Biochemist: The target is a creatininase family protein from Pyrodictiaceae.

Target sequence: MPLQIACLQNCPGLLHPLDSIKRKWLLIPIGSFEDREDAPMALDTLIALEVCCRASTKCHAAILWPLGIGYSPKHRYSIELSPSTLRAAITSIVRSAREKIKVKVLLVDGHIGHKDIVWGVAEVEGASYVNVWELLMQEGYESWTKQVEFEKDFTTCLRDGNCDKIDPILDKLANNICNYIRRL

Starting binder: MARVVRFLIDRAIDELASMVDGGVLFMTEKEAKMFINMAEEVLEEVKKLGDEEKTKKFEEIIEKLKEVLKNEDAEAIEKVLDELAEFRDSLE

Structure prediction before any mutation:
């Protein structure tokens, strides 16, 4: 069964010109490019992108193409940015989105390893921030063992098309993002 | 079985590394306690591997981690990160 990339075909927020769309929010999926045993590299980026895509459908938000290279210390196989370069890149992206596109920005971080860097930029630049793993903890994935099971179920969905275990939780994460946006 | 433990250690590395930026530790006392509790859960999975030497080694890493987080020693945290990575790589 082919690898499925659901966002590109069913993600209306990803492909739009901005003027005719009354989308007040831009979701920016952020992850890394690092090894995760049997999982595809950049798994965290793919998770963030999928959650954003589902959220864009539910709450009419636009999505930026993901930033899929982050900071990955101590990973045997990675392509990474330094902390200072990552901070500068996200700063420029947020400023451009706010000043040129005139949208509110939500950074959706799929990588725990640089959350303080990304959250720090959000605080300084007036963007909002969510971390997928913290949302998962709110949904009962309160141990690392449970979160590893989520990673395995997501990988099964990507590679085999067997998404029965992962669809409900991905929808819950998307709902959490939409509820967060509505409160702002 | 060893693959599950390697996944969990990767998660621990990511969490700990996220709390150190430029040689400075950004972990609260509450976060440090939660991190230690999660590391103890990983130890239970390490025990299931049935390798007493590996179990002892991981217990030693946890004790070093407790001391390093208590002392807020960012340089020592880098050494613990290296030890976690070496331990992960030592598993089948």

Structural biologist: All the structures and binding effects we discuss are computed predictions, not measurements.

Biochemist: Start with R3M and S18R, in the binder's first helix. Arg3 forms a salt bridge with target Asp38, and Ser18 touches target Gly113. Do these swaps weaken or strengthen the predicted grip?

Structural biologist: They strengthen it, and this becomes the incumbent. Met3 rests against target Glu37. Arg18 keeps the Gly113 contact and pairs with target Asp116, which may outweigh repulsion from neighbouring Lys115.

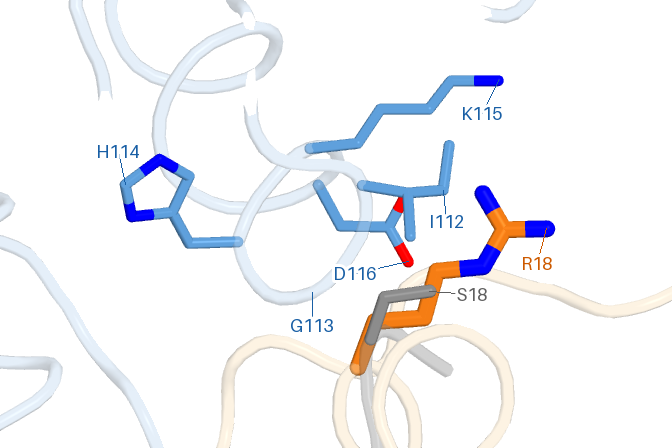
S18R beside target Gly113, Lys115 and Asp116, with the old side chain gray, the new one orange and target residues blue. These views use one predicted model apiece and draw its polar contacts as dashes; a bond that most other predictions lack is treated as absent in the text.

Biochemist: Binder Arg11 touches target Ile112 and Trp144 and hydrogen-bonds to Gln147, while binder Glu41 grazes target Ser143. Any predicted binding penalty from R11Y with E41D?

Structural biologist: None, and no bonus either, so the incumbent stays. Tyr11 lies against target Trp144 and Val148 and hydrogen-bonds to Glu151 and the Gln147 backbone, while Asp41 makes no lasting contact. The new interactions may merely replace the old.

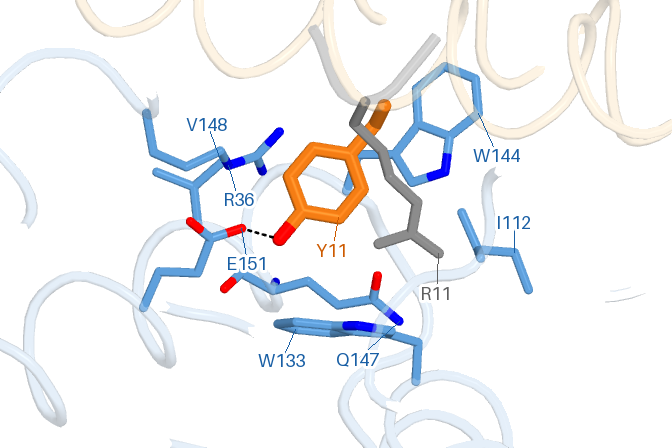
R11Y among target Trp144, Gln147, Val148 and Glu151.

Biochemist: Predict the consequence of V42K, E78Q and D89S for engagement. In the binder, Val42 meets target Trp144, Glu78 pairs with target Lys74, and Asp89 touches target Arg76.

Structural biologist: Probably far weaker engagement, with no reliable placement of the binder. Putting a charge against tryptophan could be costly, as could removing acids near basic residues.

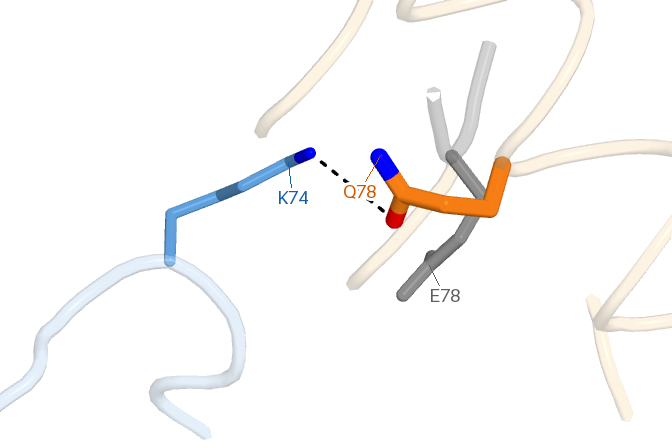
E78Q near target Lys74.

Biochemist: Is complex formation favoured or disfavoured by E15Y, D21R and D82N? The binder's Glu15 touches target Ile112 and Trp144, its Asp21 skims target Pro83, and its Asp82 pairs with target Lys74.

Structural biologist: Neither, in the prediction, so the incumbent stands. Tyr15 adds a hydrogen bond to target Gln147, and Arg21 reaches target Asp116 and Ile117. Asn82 trades the salt bridge for a hydrogen bond, perhaps cancelling those gains.

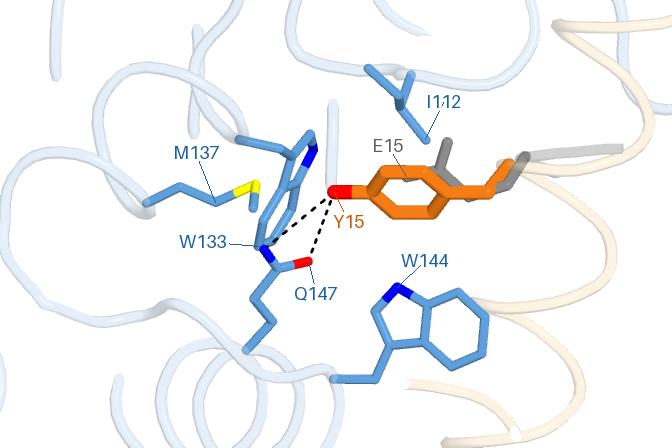
E15Y with target Ile112, Trp144 and Gln147.

Biochemist: Should I expect F7M, R11L and I13V to boost binding? Binder Phe7 contacts target Arg36, Glu37, Val148 and Lys152. Arg11 still sits by target Trp144 and Gln147, and binder Ile13 meets target Lys74.

Structural biologist: Yes, a boost is predicted, and all three carry forward. Met7 makes a backbone hydrogen bond to target Arg36, Leu11 lies on Trp144, and Val13 keeps Lys74. The Arg36 salt bridge shifts from binder Asp14 to Asp10. Flexible methionine and uncharged leucine may fit this partly nonpolar surface better.

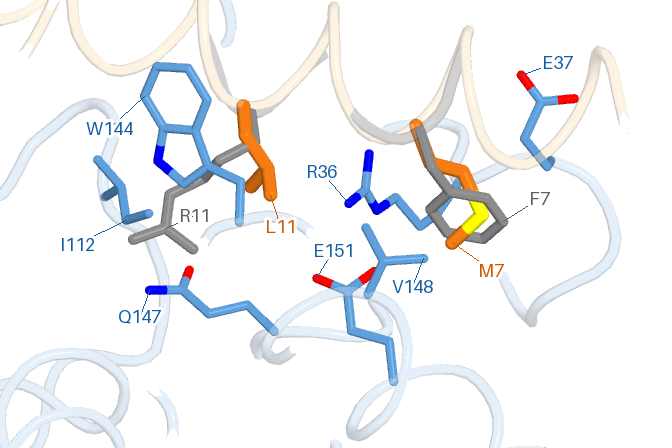
F7M and R11L facing target Arg36, Glu37, Trp144 and Val148.

Biochemist: What do M7F, F35A and A74V do to the modelled grip? Binder Met7 touches target Arg36, Glu37 and Val148, binder Phe35 meets target Trp144, and binder Ala74 has no regular partner.

Structural biologist: They weaken it greatly, leaving no trustworthy arrangement of the complex. The starting design tolerated Phe7, so I suspect the loss of Phe35's ring beside Trp144, though that swap isn't tested alone.

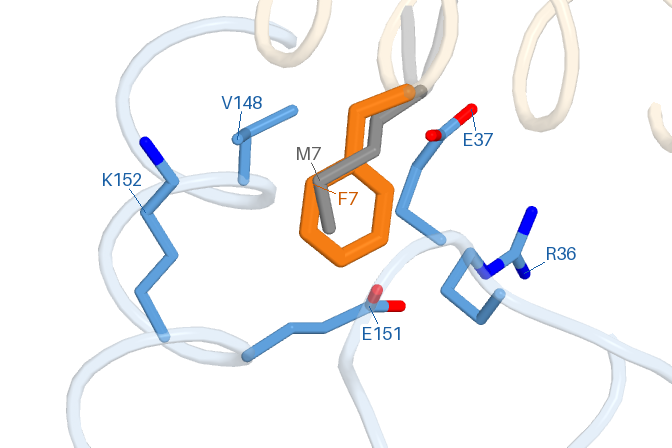
M7F near target Arg36, Glu37 and Val148.

Biochemist: Any predicted penalty from M7V with E41N? Met7 has that backbone bond to target Arg36, and Glu41 only brushes target Ser143.

Structural biologist: Yes, a penalty. Val7 keeps the same neighbours but loses the bond, and Asn41 has no stable partner. Binder Leu8 also leaves target Thr145. A short, branched side chain at 7 may seat the helix less well.

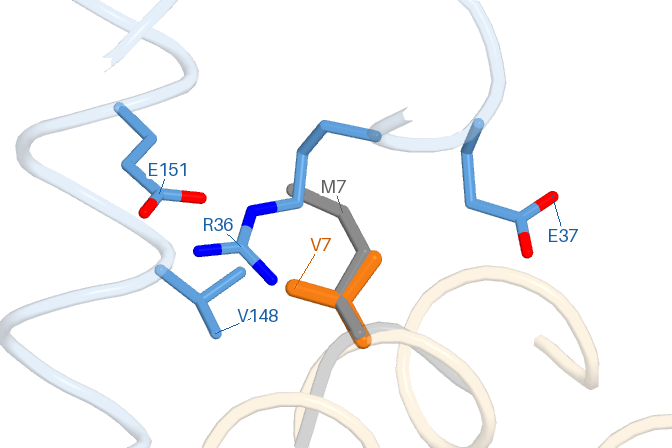
M7V beside target Arg36, Glu37 and Val148.

Biochemist: Binder Asp10 pairs with target Arg36 but sits near acidic Glu37, and binder Met38 touches target Trp144. Predict engagement with D10Q and M38W.

Structural biologist: Probably no change, and the incumbent remains. Gln10 gives up the salt bridge and hydrogen-bonds to target His75, which binder Asp14 releases. Trp38 spreads over target Met137, Glu142, Ser143 and Trp144. Gains and losses may balance.

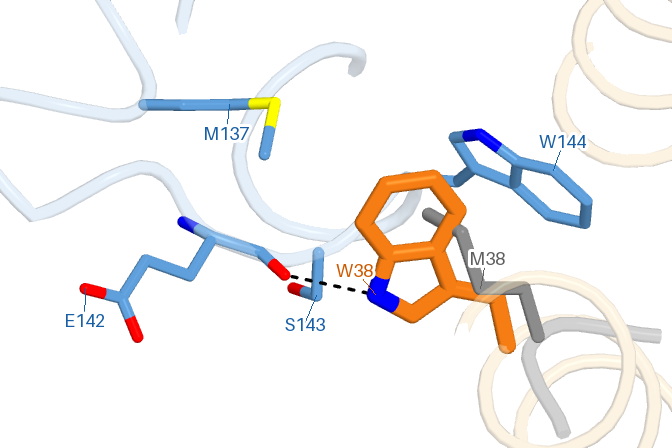
M38W against target Met137, Glu142, Ser143 and Trp144.

Biochemist: Do L8V and D10Y favour or disfavour the complex? Binder Leu8 contacts target Trp144, Thr145 and Val148, and Asp10 holds target Arg36.

Structural biologist: They strongly disfavour it, and the prediction yields no dependable binding position. Valine may fall short of the nonpolar patch, while tyrosine removes a salt bridge and could crowd the target's loops.

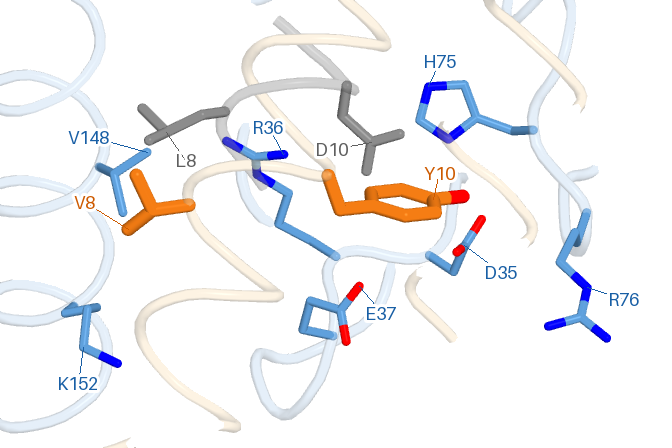
D10Y and L8V laid onto the earlier design's pose, near target Arg36, Glu37, His75 and Val148.

Biochemist: Should I expect a boost from D10V and A12I? Again Asp10 starts paired with target Arg36, and binder Ala12 touches target Trp144.

Structural biologist: No, expect a decline. Val10 hardly reaches Arg36. Ile12 still meets Trp144, but binder Leu8 loses target Thr145, so the extra bulk may nudge the helix.

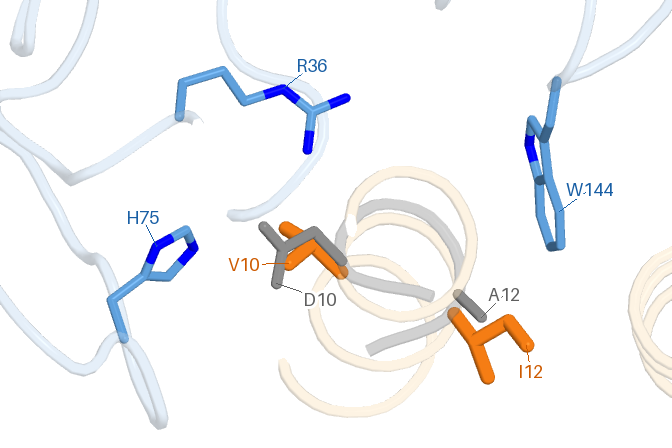
D10V and A12I with target Arg36, His75 and Trp144.

Biochemist: Binder Leu11 rests on target Trp144, and Asp21 now has no consistent contact. Do L11F and D21G weaken or strengthen the predicted grip?

Structural biologist: They strengthen it greatly, giving a new incumbent. Phe11 contacts target Trp133, Trp144, Gln147 and Val148. Gly21 barely meets the target, but binder Arg18 gains a backbone-to-backbone hydrogen bond with target Gly113. The ring plausibly fills a nonpolar hollow while glycine allows closer approach. Tyrosine at 11 brought no gain earlier, so a ring alone may not suffice.

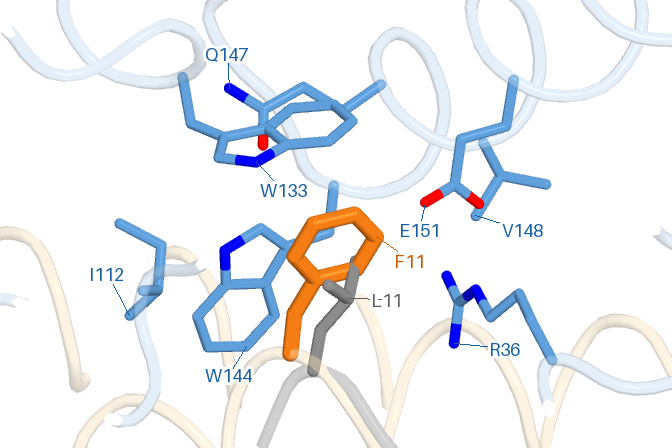
L11F among target Trp133, Trp144, Gln147 and Val148.

Biochemist: Any predicted penalty from A12L and E15M? Ala12 touches target Trp144, and Glu15 touches target Ile112.

Structural biologist: Yes, a penalty. Met15 adds Trp144, but Leu12 loses it, and binder Leu8 again leaves target Thr145. As with isoleucine, position 12 seems short of room.

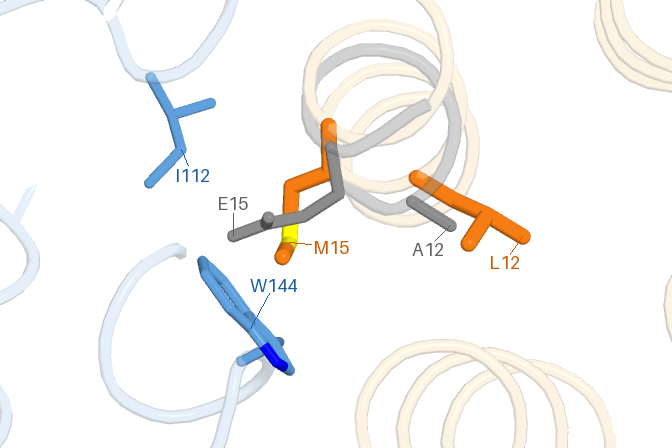
E15M and A12L near target Ile112 and Trp144.

Biochemist: Predict the consequence of M7F, D10N and G21V. Met7 and Asp10 both hold target Arg36, while Gly21 skims target Tyr71, Pro83, Arg87 and Ile117.

Structural biologist: Probably much weaker engagement. Phe7 lacks the backbone bond and Asn10 the salt bridge, although binder Asp14 takes over that pairing. Val21 presses on Tyr71 and Ile117, and binder Glu15 and Arg18 lose target Ile112, suggesting a displaced helix.

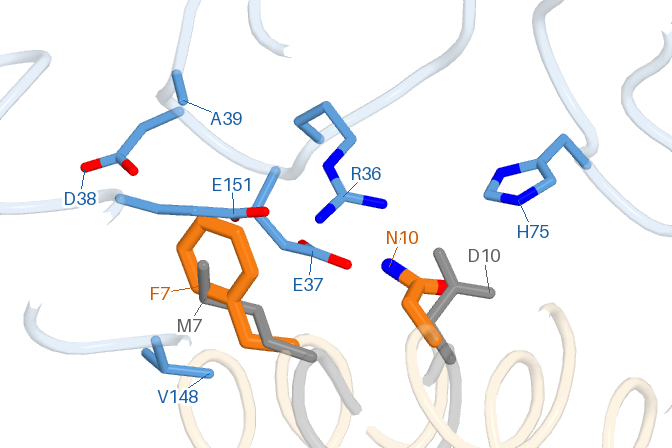
M7F and D10N beside target Arg36, Glu37, His75 and Val148.

Biochemist: Is complex formation favoured by E15K and F35R? Glu15 lies against target Ile112, and Phe35 against target Trp144.

Structural biologist: It is strongly disfavoured in the model. Lys15 touches both target residues, but Arg35 makes no lasting contact. As with alanine at 35, losing the aromatic partner for Trp144 is a plausible cause.

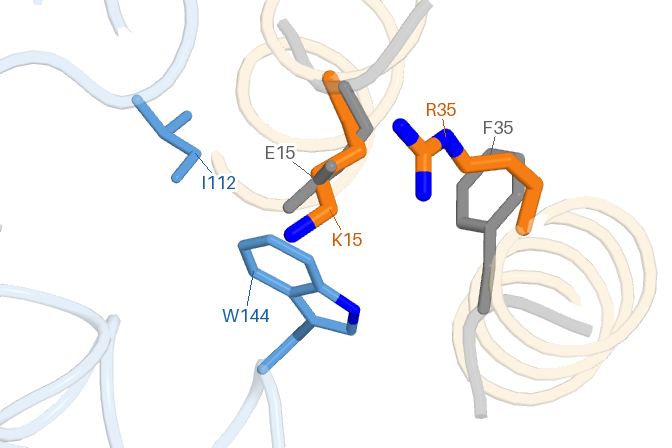
E15K and F35R near target Ile112 and Trp144.

Biochemist: Should I expect R6D, M7D and G21M to boost binding? Binder Arg6 pairs with target Glu37, Met7 lies across target Arg36, Glu37 and Val148, and Gly21 makes only glancing contacts.

Structural biologist: No, expect a steep decline. Asp6 sits near target Glu37 and Asp7 near target Glu151, so repulsion probably replaces attraction. Met21 reaches target Tyr71 and Pro83, apparently without compensating.

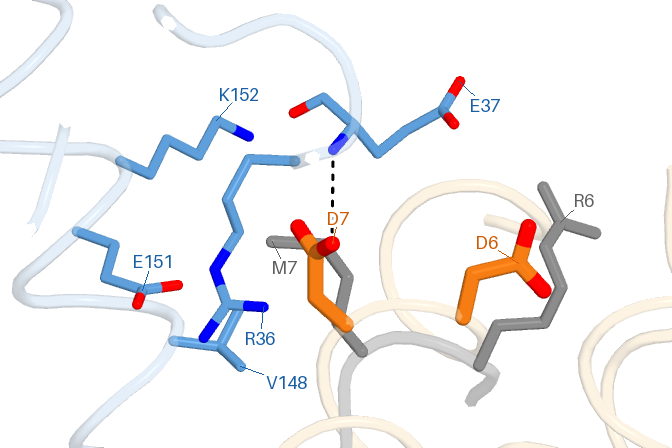
M7D and R6D facing target Arg36, Glu37 and Glu151.

Biochemist: How do D14E, M19V and A39E affect the predicted grip? Binder Asp14 touches target Ile112 and Gly113, near Glu34. The binder's Met19 and Ala39 graze target Asp116 and Trp144, respectively.

Structural biologist: They weaken it greatly. Glu14 exchanges Gly113 for target His111, Val19 loses contact, and Glu39 still only grazes Trp144. Binder Arg18 loses its backbone bond to Gly113, so the longer acid may push that loop away.

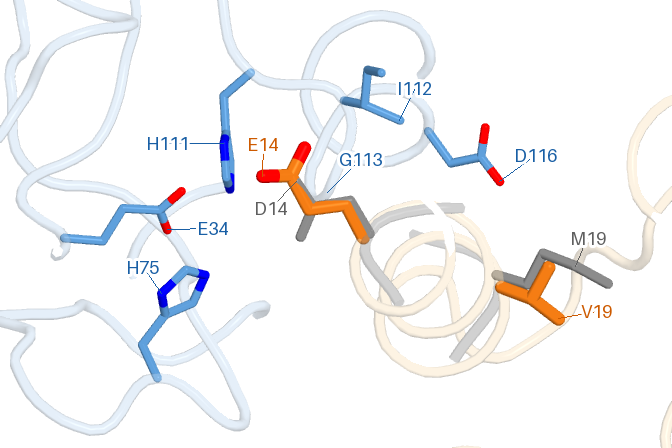
D14E and M19V with target Glu34, His111, Ile112, Gly113 and Asp116.

Biochemist: Any predicted penalty from E15V, G21W and M38F? Glu15 touches target Ile112, Gly21 lies near target Pro83, and Met38 contacts target Met137, Ser143 and Trp144.

Structural biologist: Yes, a penalty. Val15 keeps Ile112, Trp21 reaches target Pro83 and Arg87, and Phe38 loses Ser143. Binder Asp14 and Arg18 shed contacts with the Ile112 loop, perhaps from bulk at 21, though the contacts don't single out one swap.

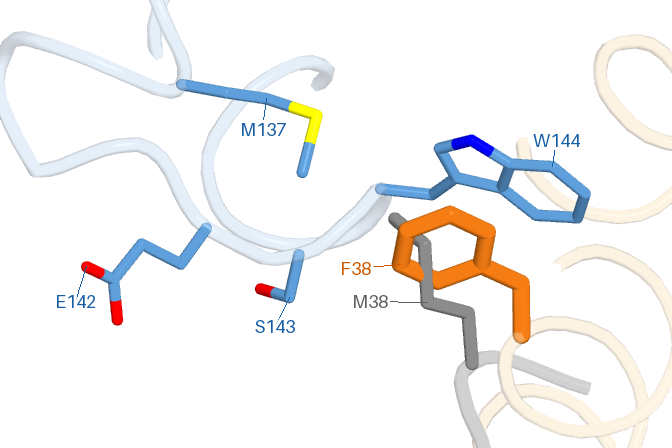
M38F beside target Met137, Ser143 and Trp144.

Biochemist: Which design comes out best overall?

Structural biologist: The one carrying R3M, F7M, R11F, I13V, S18R and D21G. It is predicted to bind far better than the start, with a confidently modelled interface.

Final sequence: MAMVVRMLIDFAVDELARMVGGGVLFMTEKEAKMFINMAEEVLEEVKKLGDEEKTKKFEEIIEKLKEVLKNEDAEAIEKVLDELAEFRDSLE

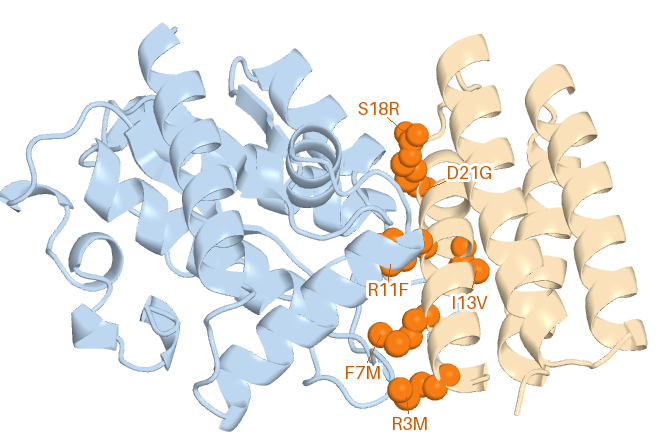
The whole final complex, with the target pale blue, the binder pale orange and side chains that differ from the start as orange spheres.

Biochemist: What does this target want from a binder?

Structural biologist: The swaps came in groups, so individual preferences are inferences. The predictions favour a nonpolar cradle for target Trp144, built from the binder's Leu8, Phe11, small Ala12, Phe35, Met38 and Val42. They favour flexible methionine at binder position 7, a short acid at 14 and glycine at 21.

Around that core, they favour complementary charges, pairing binder Arg6, Asp10, Arg18 and Asp82 with target Glu37, Arg36, Asp116 and Lys74, respectively. They argue against acids at 6 and 7, bulk at 12 or 21, and shrinking or charging the binder's side chains at 8, 35 and 42.